Q: The target is the ubiquitin-like protein MDY2 from Saccharomyces cerevisiae.

Target sequence: MAHHHHHHVDDDDKMDNAAVHLTLKKIQAPKFSIEHDFSPSDTILQIKQHLISEEKASHISEIKLLLKGKVLHDNLFLSDLKVTPANSTITVMIKPNP

Starting minibinder, 80 residues: PSEFEGLSEDEQDRLIDKYMEEAERGGPTDRLRELIRVAKRSPELREKLRAYRGYARESWPPEAARRLEEIFREVGFPED

Predicted structure:
Amino acid sequence: MAHHHHHHVDDDDKMDNAAVHLTLKKIQAPKFSIEHDFSPSDTILQIKQHLISEEKASHISEIKLLLKGKVLHDNLFLSDLKVTPANSTITVMIKPNP
Amino acid sequence: PSEFEGLSEDEQDRLIDKYMEEAERGGPTDRLRELIRVAKRSPELREKLRAYRGYARESWPPEAARRLEEIFREVGFPED
């Protein structure tokens, strides 16, 4: 029955949907906009890894993620972002390395 | 009307990329300055340019990033 591997933490907590729901929107051509739920304990690096798993980029070094005009560094935790339902879009910029 | 009005979104994006690349290489900036002026009046372009500005601060050679910042400030683009 379980679709998931059994998570160690089962229960309780409230709401595992303390998830951070983000829209990842690339503004350069070719554009995309995809949504995903992350854990508050994930970091910006995990967002970049998700983009690679979705075949939106080839290497972490090609990706910059921005919020409100500021580049988000890889080690920043998502729980530290100031996102709200009205401001949950992270801008993606991808420039292949030479 | 400016060269940016009336364009499809894909055409605008290509022009933004083109003028940002020219500025990064130290090329002419007259078209980029006009793009920034238009963006002051257009919410969607303003948000795009905020992202390109932030990207350049982090990713461009320092001299190019400083020149770009001067351009944004001279045109009066919002800081936030």

A: Every structure and outcome here is a computed prediction, with no lab measurement behind it.

Q: The first mutant changes the binder with D10→Y and Y55→F. Which is predicted to bind more strongly, this or the starting design?

A: The starting design, and the mutant has no reliable pose. In the binder's first helix, D10 only grazes the target's K31, while Y55, in the third, rests against the target's K64, M93 and K95. Phenylalanine keeps that ring but lacks the hydroxyl, which may matter beside lysines, though either mutation could be responsible.

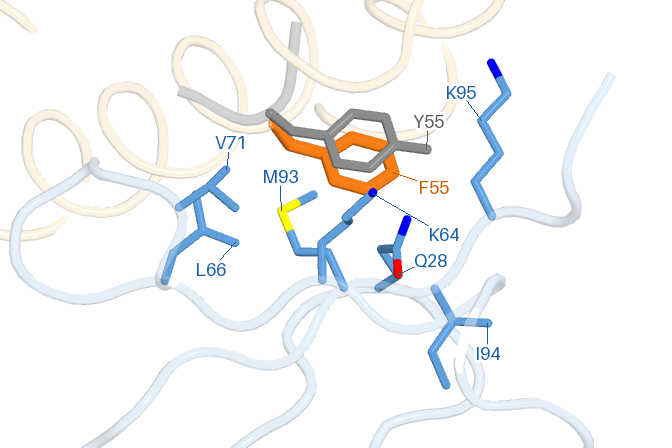
Y55→F near the target's K64, M93 and K95, with the old side chain gray, the new one orange and target residues blue. Here and below, any dashes link polar atoms that lie close in one sampled model; the text counts only contacts that most of the models share.

Q: With E9→M, E24→G, G54→V and E58→K, does predicted binding go up, go down or stay flat?

A: Far down, with no dependable pose. The binder gives up the acids that pair with the target's K31 and K95, adds bulk beside the target's L66, G69 and V71, and reverses a charge next to V71. Any of these could contribute.

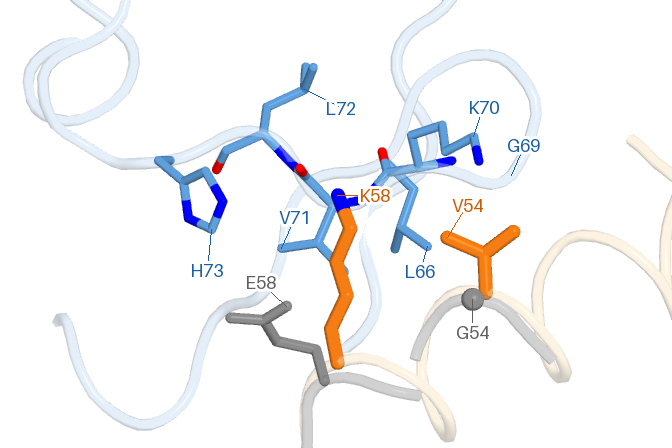
G54→V and E58→K, laid onto the earlier design's pose, near the target's L66, G69 and V71.

Q: Is complex formation predicted to be favoured or disfavoured by A51→V?

A: Disfavoured. A51, in the binder's third helix, lightly brushes the target's I27, L66, T91 and M93. Valine packs against three of them, but the binder's R50 stops packing against the target's K68. The extra bulk may nudge the helix out of place, so a new hydrophobic contact need not be a net gain.

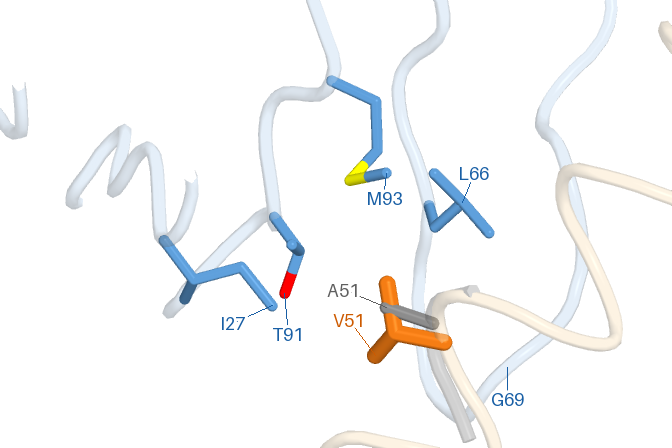
A51→V among the target's I27, L66, T91 and M93.

Q: Is the mutant with A51→R and E58→K predicted to be better, worse or the same as the best design so far?

A: Much worse, and its placement is uncertain. Arginine brings a long, charged side chain to a mostly nonpolar patch, and both mutations add positive charge opposite a lysine-rich target face. Crowding and repulsion are both plausible.

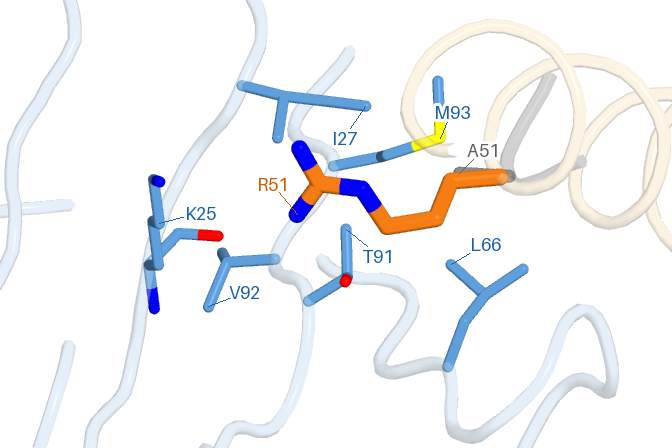
A51→R, laid onto the earlier design's pose, near the target's I27, L66 and M93.

Q: Claim: the D10→A mutant and the best design so far are predicted to bind about equally. True or false?

A: True. The aspartate's slight touch on the target's K31 disappears, and alanine makes no lasting contact. This acid seems dispensable here, so the starting design stays.

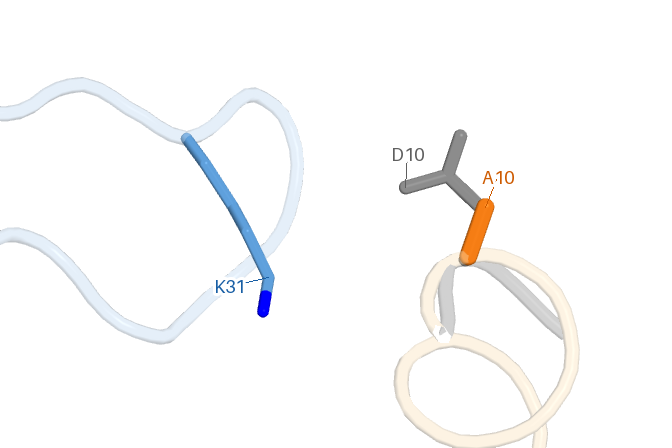
D10→A near the target's K31.

Q: Rank R50→Q, A51→L, Y55→Q and E58→Q together against the best design so far. Which should bind more strongly?

A: The best design so far, by a wide predicted margin. The mutant, which has no reliable pose, replaces much of the third helix's contact face: the arginine that hydrogen-bonds to the backbone of the target's K68, the small alanine, the ring against the target's M93 and the glutamate against its V71. Their effects can't be separated.

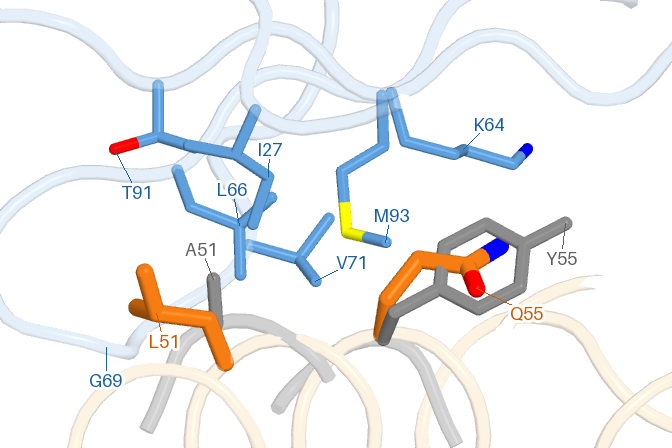
Y55→Q and A51→L near the target's I27, K64, L66 and M93.

Q: Up, down or flat: what does D80→N do to predicted binding?

A: Flat. The binder's last residue sits in a loop and only skims the target's K68, and asparagine has no persistent contact. The side chain's charge apparently adds little, and the mutation isn't kept.

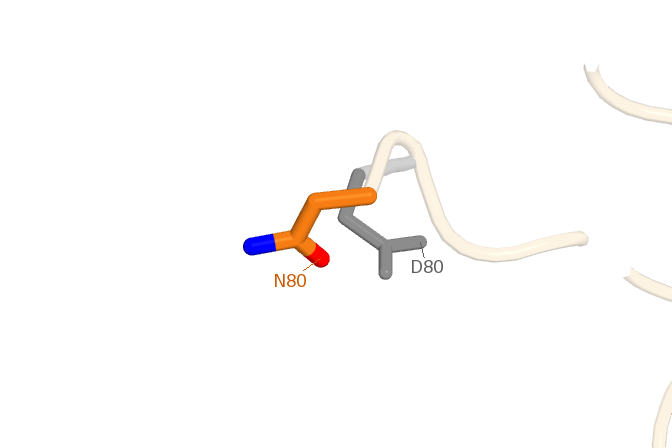
D80→N, with no target residue close enough to be drawn.

Q: Do Y55→H and D80→S favour or disfavour the modelled complex?

A: They disfavour it, leaving the pose uncertain. Histidine offers a smaller, more polar ring to the target's K64, M93 and K95. Since position 80 tolerates asparagine, the lost tyrosine is the likelier cause, though it isn't changed alone.

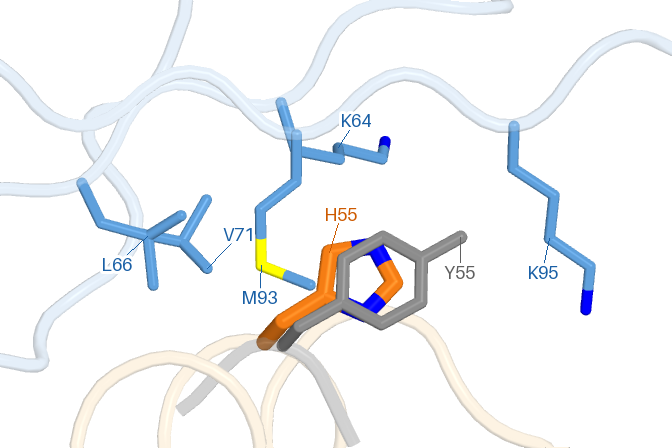
Y55→H near the target's K64, M93 and K95.

Q: Is predicted binding better, worse or the same with A51→I and S59→F?

A: Much worse, with no trustworthy pose. Both enlarge small third-helix residues that just reach the target, A51 near its I27 and M93, and S59 near its K64. As with valine at 51, there may be too little room.

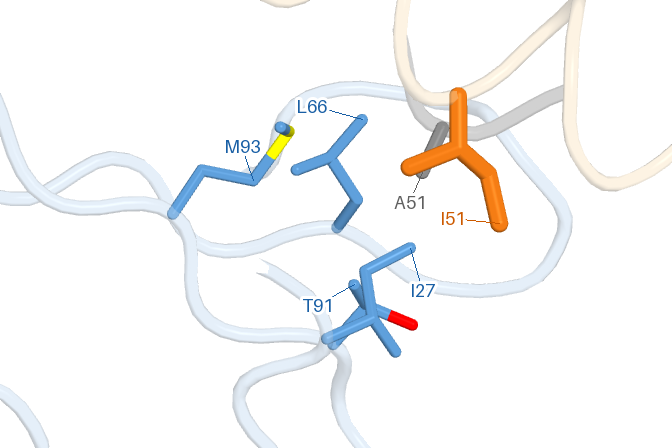
A51→I near the target's I27, L66, T91 and M93.

Q: Claim: E9→H with E58→Y leaves predicted binding about equal. True or false?

A: False; it is predicted to be weaker, and the pose is unreliable. The binder loses the acid that pairs with the target's K31, and a bulky ring replaces the glutamate lying against the target's V71. Less negative charge could matter, as could shape.

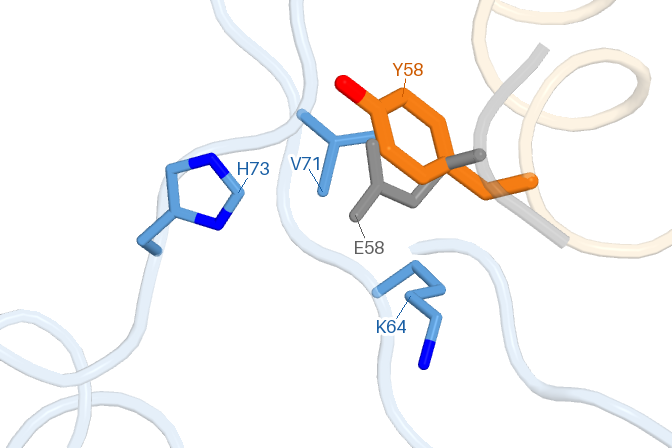
E58→Y near the target's K64, V71 and H73.

Q: Which ranks higher in predicted binding, the best design so far or the mutant with D10→Q, K48→L, Y55→S and D80→E?

A: The best design so far, by a long way; the mutant can't be placed with confidence. Serine is too small to cover the target's K64 and M93 as tyrosine does. Leucine removes a positive charge near the target's K31, which might seem helpful, but its own effect is hidden among the others.

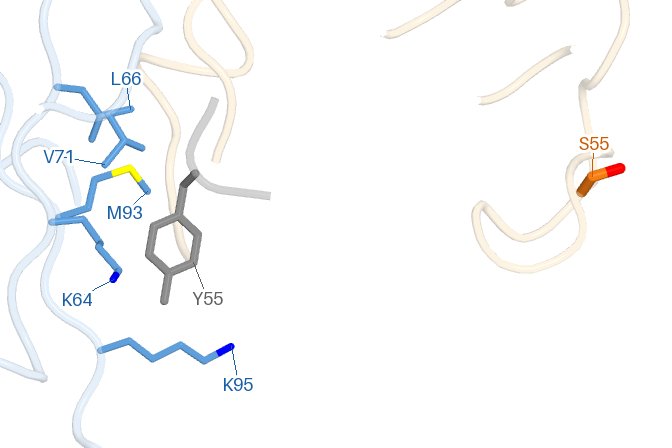
Y55→S, laid onto the earlier design's pose, near the target's K64, M93 and K95.

Q: Do E24→R, Y52→I, Y55→R and E58→L send predicted binding up or down, or leave it flat?

A: Far down, without a dependable pose. The binder loses both tyrosines flanking the target's M93, including Y52, which also lies against the target's I27 and Q28. Two acids go and two arginines arrive, so packing and charge could both suffer.

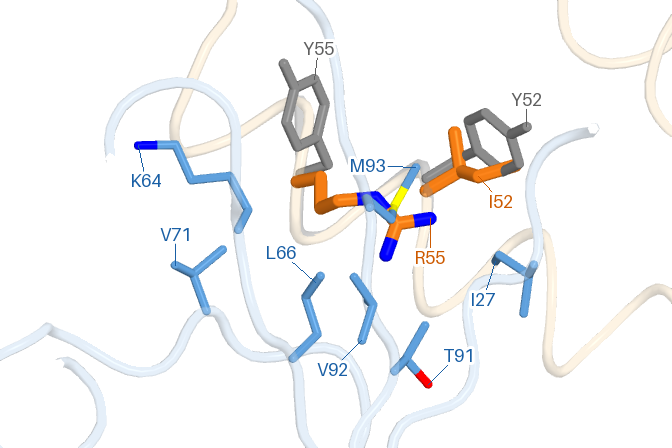
Y55→R and Y52→I, laid onto the earlier design's pose, near the target's I27, K64 and M93.

Q: Is the modelled complex favoured or disfavoured by E58→K alone?

A: Strongly disfavoured, with no reliable pose. E58 lies against the target's V71 without a salt bridge, so its contacts don't fully explain the loss. Its charge may complement the target's lysine-rich surface. This mutation could by itself account for the two earlier mutants that carry it.

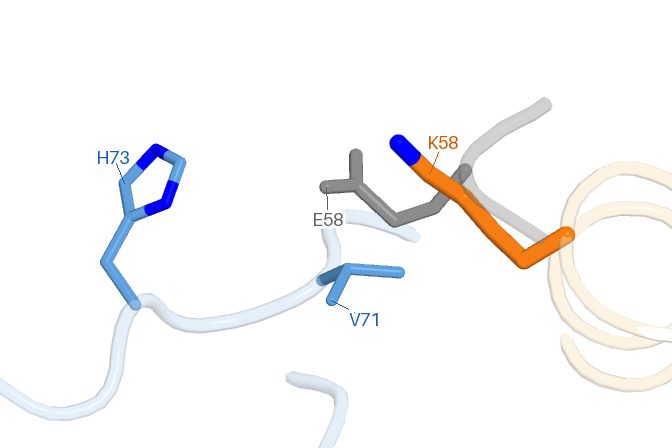
E58→K near the target's V71 and H73.

Q: Better, worse or the same: what is the prediction for E9→Y, D10→G, D17→E and K48→H?

A: Much worse, and the placement is uncertain. All four binder positions face the target's loop containing Q28 and K31. The acid at 9 that pairs with K31 is gone, and glycine may loosen the first helix, but no single cause stands out.

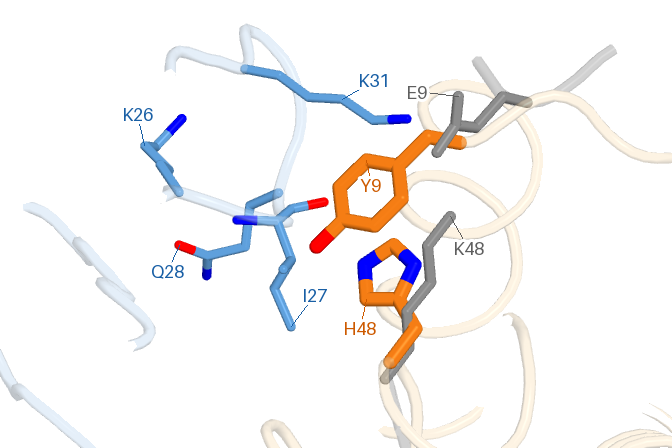
E9→Y and K48→H, laid onto the earlier design's pose, near the target's I27, Q28 and K31.

Q: Claim: the P28→S mutant and the best design so far are predicted to bind about equally. True or false?

A: False; the mutant is predicted to bind better and becomes the best design so far. Neither proline nor serine in this binder loop makes lasting contact with the target, so contacts don't explain the gain. A less constrained loop might let the helices settle differently.

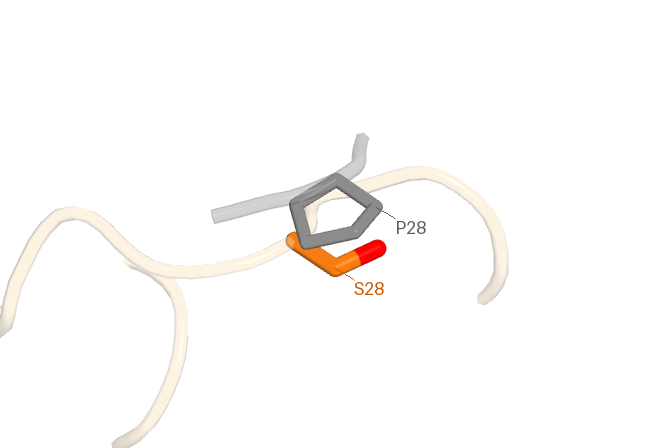
P28→S, with no target residue close enough to be drawn.

Q: Rank E9→L, D10→E, E24→R and R50→Q together against that design. Which should bind more strongly?

A: The mutant is predicted to, and all four mutations carry forward. Yet three salt bridges vanish: those from E9 and D10 to the target's K31, the latter present in the P28→S design, and that from E24 to the target's K95. Q50 still lies against the target's K68 and G69 but loses arginine's backbone hydrogen bond. Meanwhile, the binder's K48 gains a hydrogen bond to the backbone of the target's I27. That may outweigh losing salt bridges, which often add little when exposed to water, but no one mutation can take the credit.

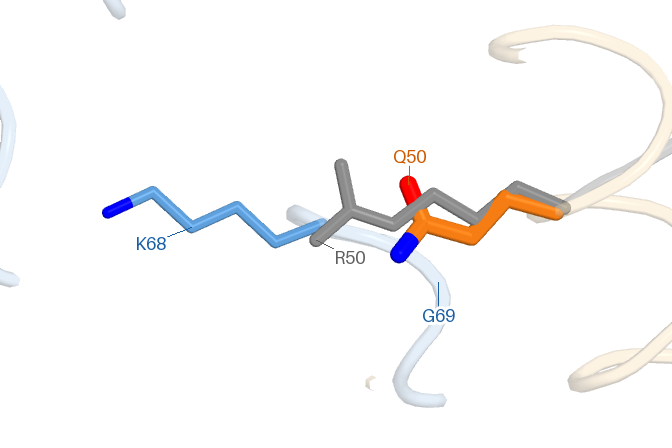
R50→Q beside the target's K68 and G69.

Q: Up, down or flat: how do Q50→R and E69→R affect predicted binding?

A: Up, making this the best design so far. The restored arginine at 50 keeps the packing on the target's K68 and G69 and regains the hydrogen bond to K68's backbone. Position 69, in the binder's fourth helix, has no lasting target contact before or after. R50 is the more direct explanation, though an indirect effect of R69 remains possible.

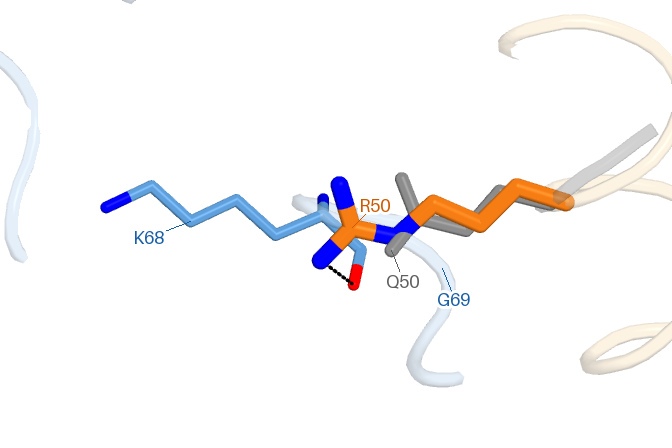
Q50→R beside the target's K68 and G69.

Q: Is complex formation predicted to be favoured or disfavoured by D13→S, K18→E, R24→E and D30→S?

A: Strongly disfavoured. In the binder's first helix, D13's salt bridge to the target's K31 becomes a hydrogen bond from serine. R24 only brushes the target's P96, and glutamate restores the salt bridge to its K95, evidently without rescuing the mutant. Positions 18 and 30 make no persistent target contact. Losing the last salt bridge to K31 is a plausible cause, but changes within the binder could also count.

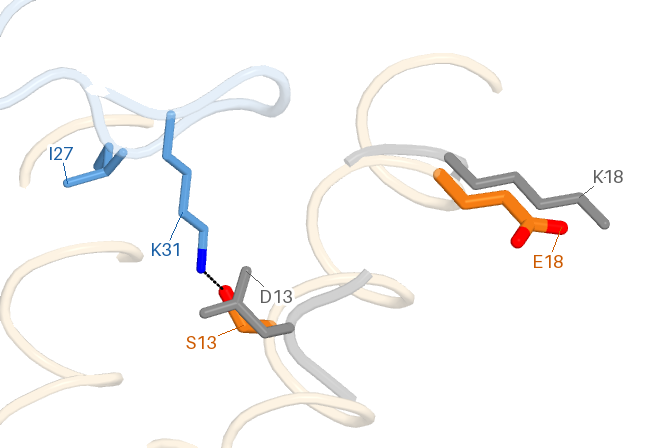
D13→S and K18→E, with the target's I27 and K31.

Q: Is the K48→H mutant predicted to be better, worse or the same?

A: Much worse. Histidine still packs against the target's I27 but loses lysine's hydrogen bond to that residue's backbone. Easing the like-charge approach to the target's K31 doesn't compensate. Lysine's long reach to the backbone probably matters more than the repulsion.

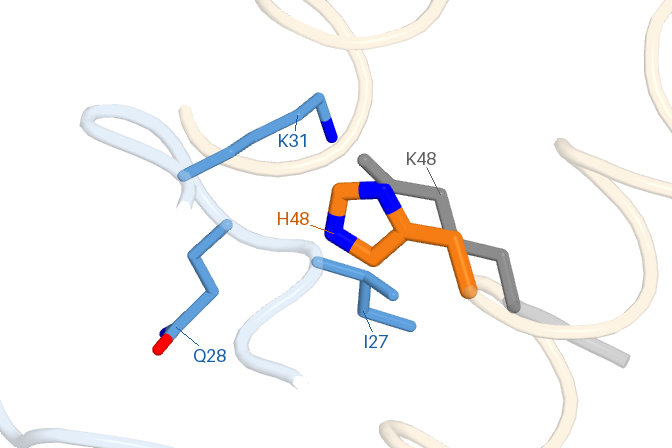
K48→H near the target's I27, Q28 and K31.

Q: Which design is best overall?

A: The one that keeps E9→L, D10→E, E24→R, P28→S and E69→R, with arginine back at 50. It is predicted to bind far better than the start, with a confidently modelled interface.

Final sequence: PSEFEGLSLEEQDRLIDKYMEEARRGGSTDRLRELIRVAKRSPELREKLRAYRGYARESWPPEAARRLREIFREVGFPED

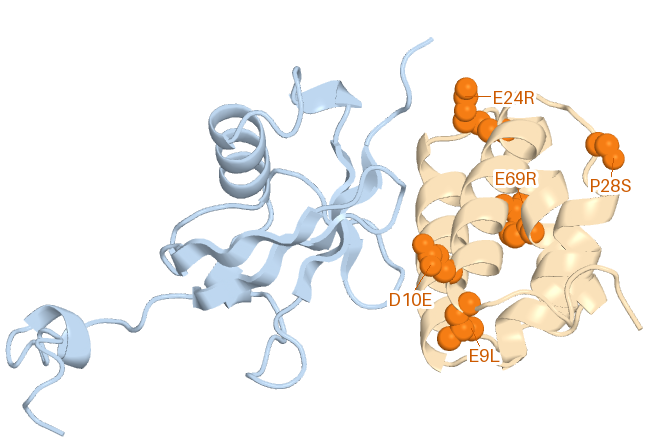
The whole final complex, with the target pale blue, the binder pale orange and side chains that differ from the start as orange spheres.

Q: What does this target want from a binder?

A: The predictions favour a third helix that packs against the target's strands and hydrogen-bonds to its loop backbones. On the binder, that means long, basic donors at 48 and 50: lysine reaching the target's I27, and arginine reaching its K68. Tyrosines at 52 and 55 cover the target's M93, with Y55 also against its K64, though neither is tested alone. Position 51 does best as a small alanine, and 58 as glutamate against the target's V71.

In the binder's first helix, the favoured design keeps D13 paired with the target's K31 and D17 hydrogen-bonded to the backbone of its A29. The acids at 9, 10 and 24 appear replaceable, at least in the combination tried.

The clearest things to avoid are valine at 51, and probably anything bulkier, lysine at 58 and histidine at 48. Extra packing or an extra salt bridge doesn't guarantee stronger predicted binding, and a binder loop without target contacts can still matter.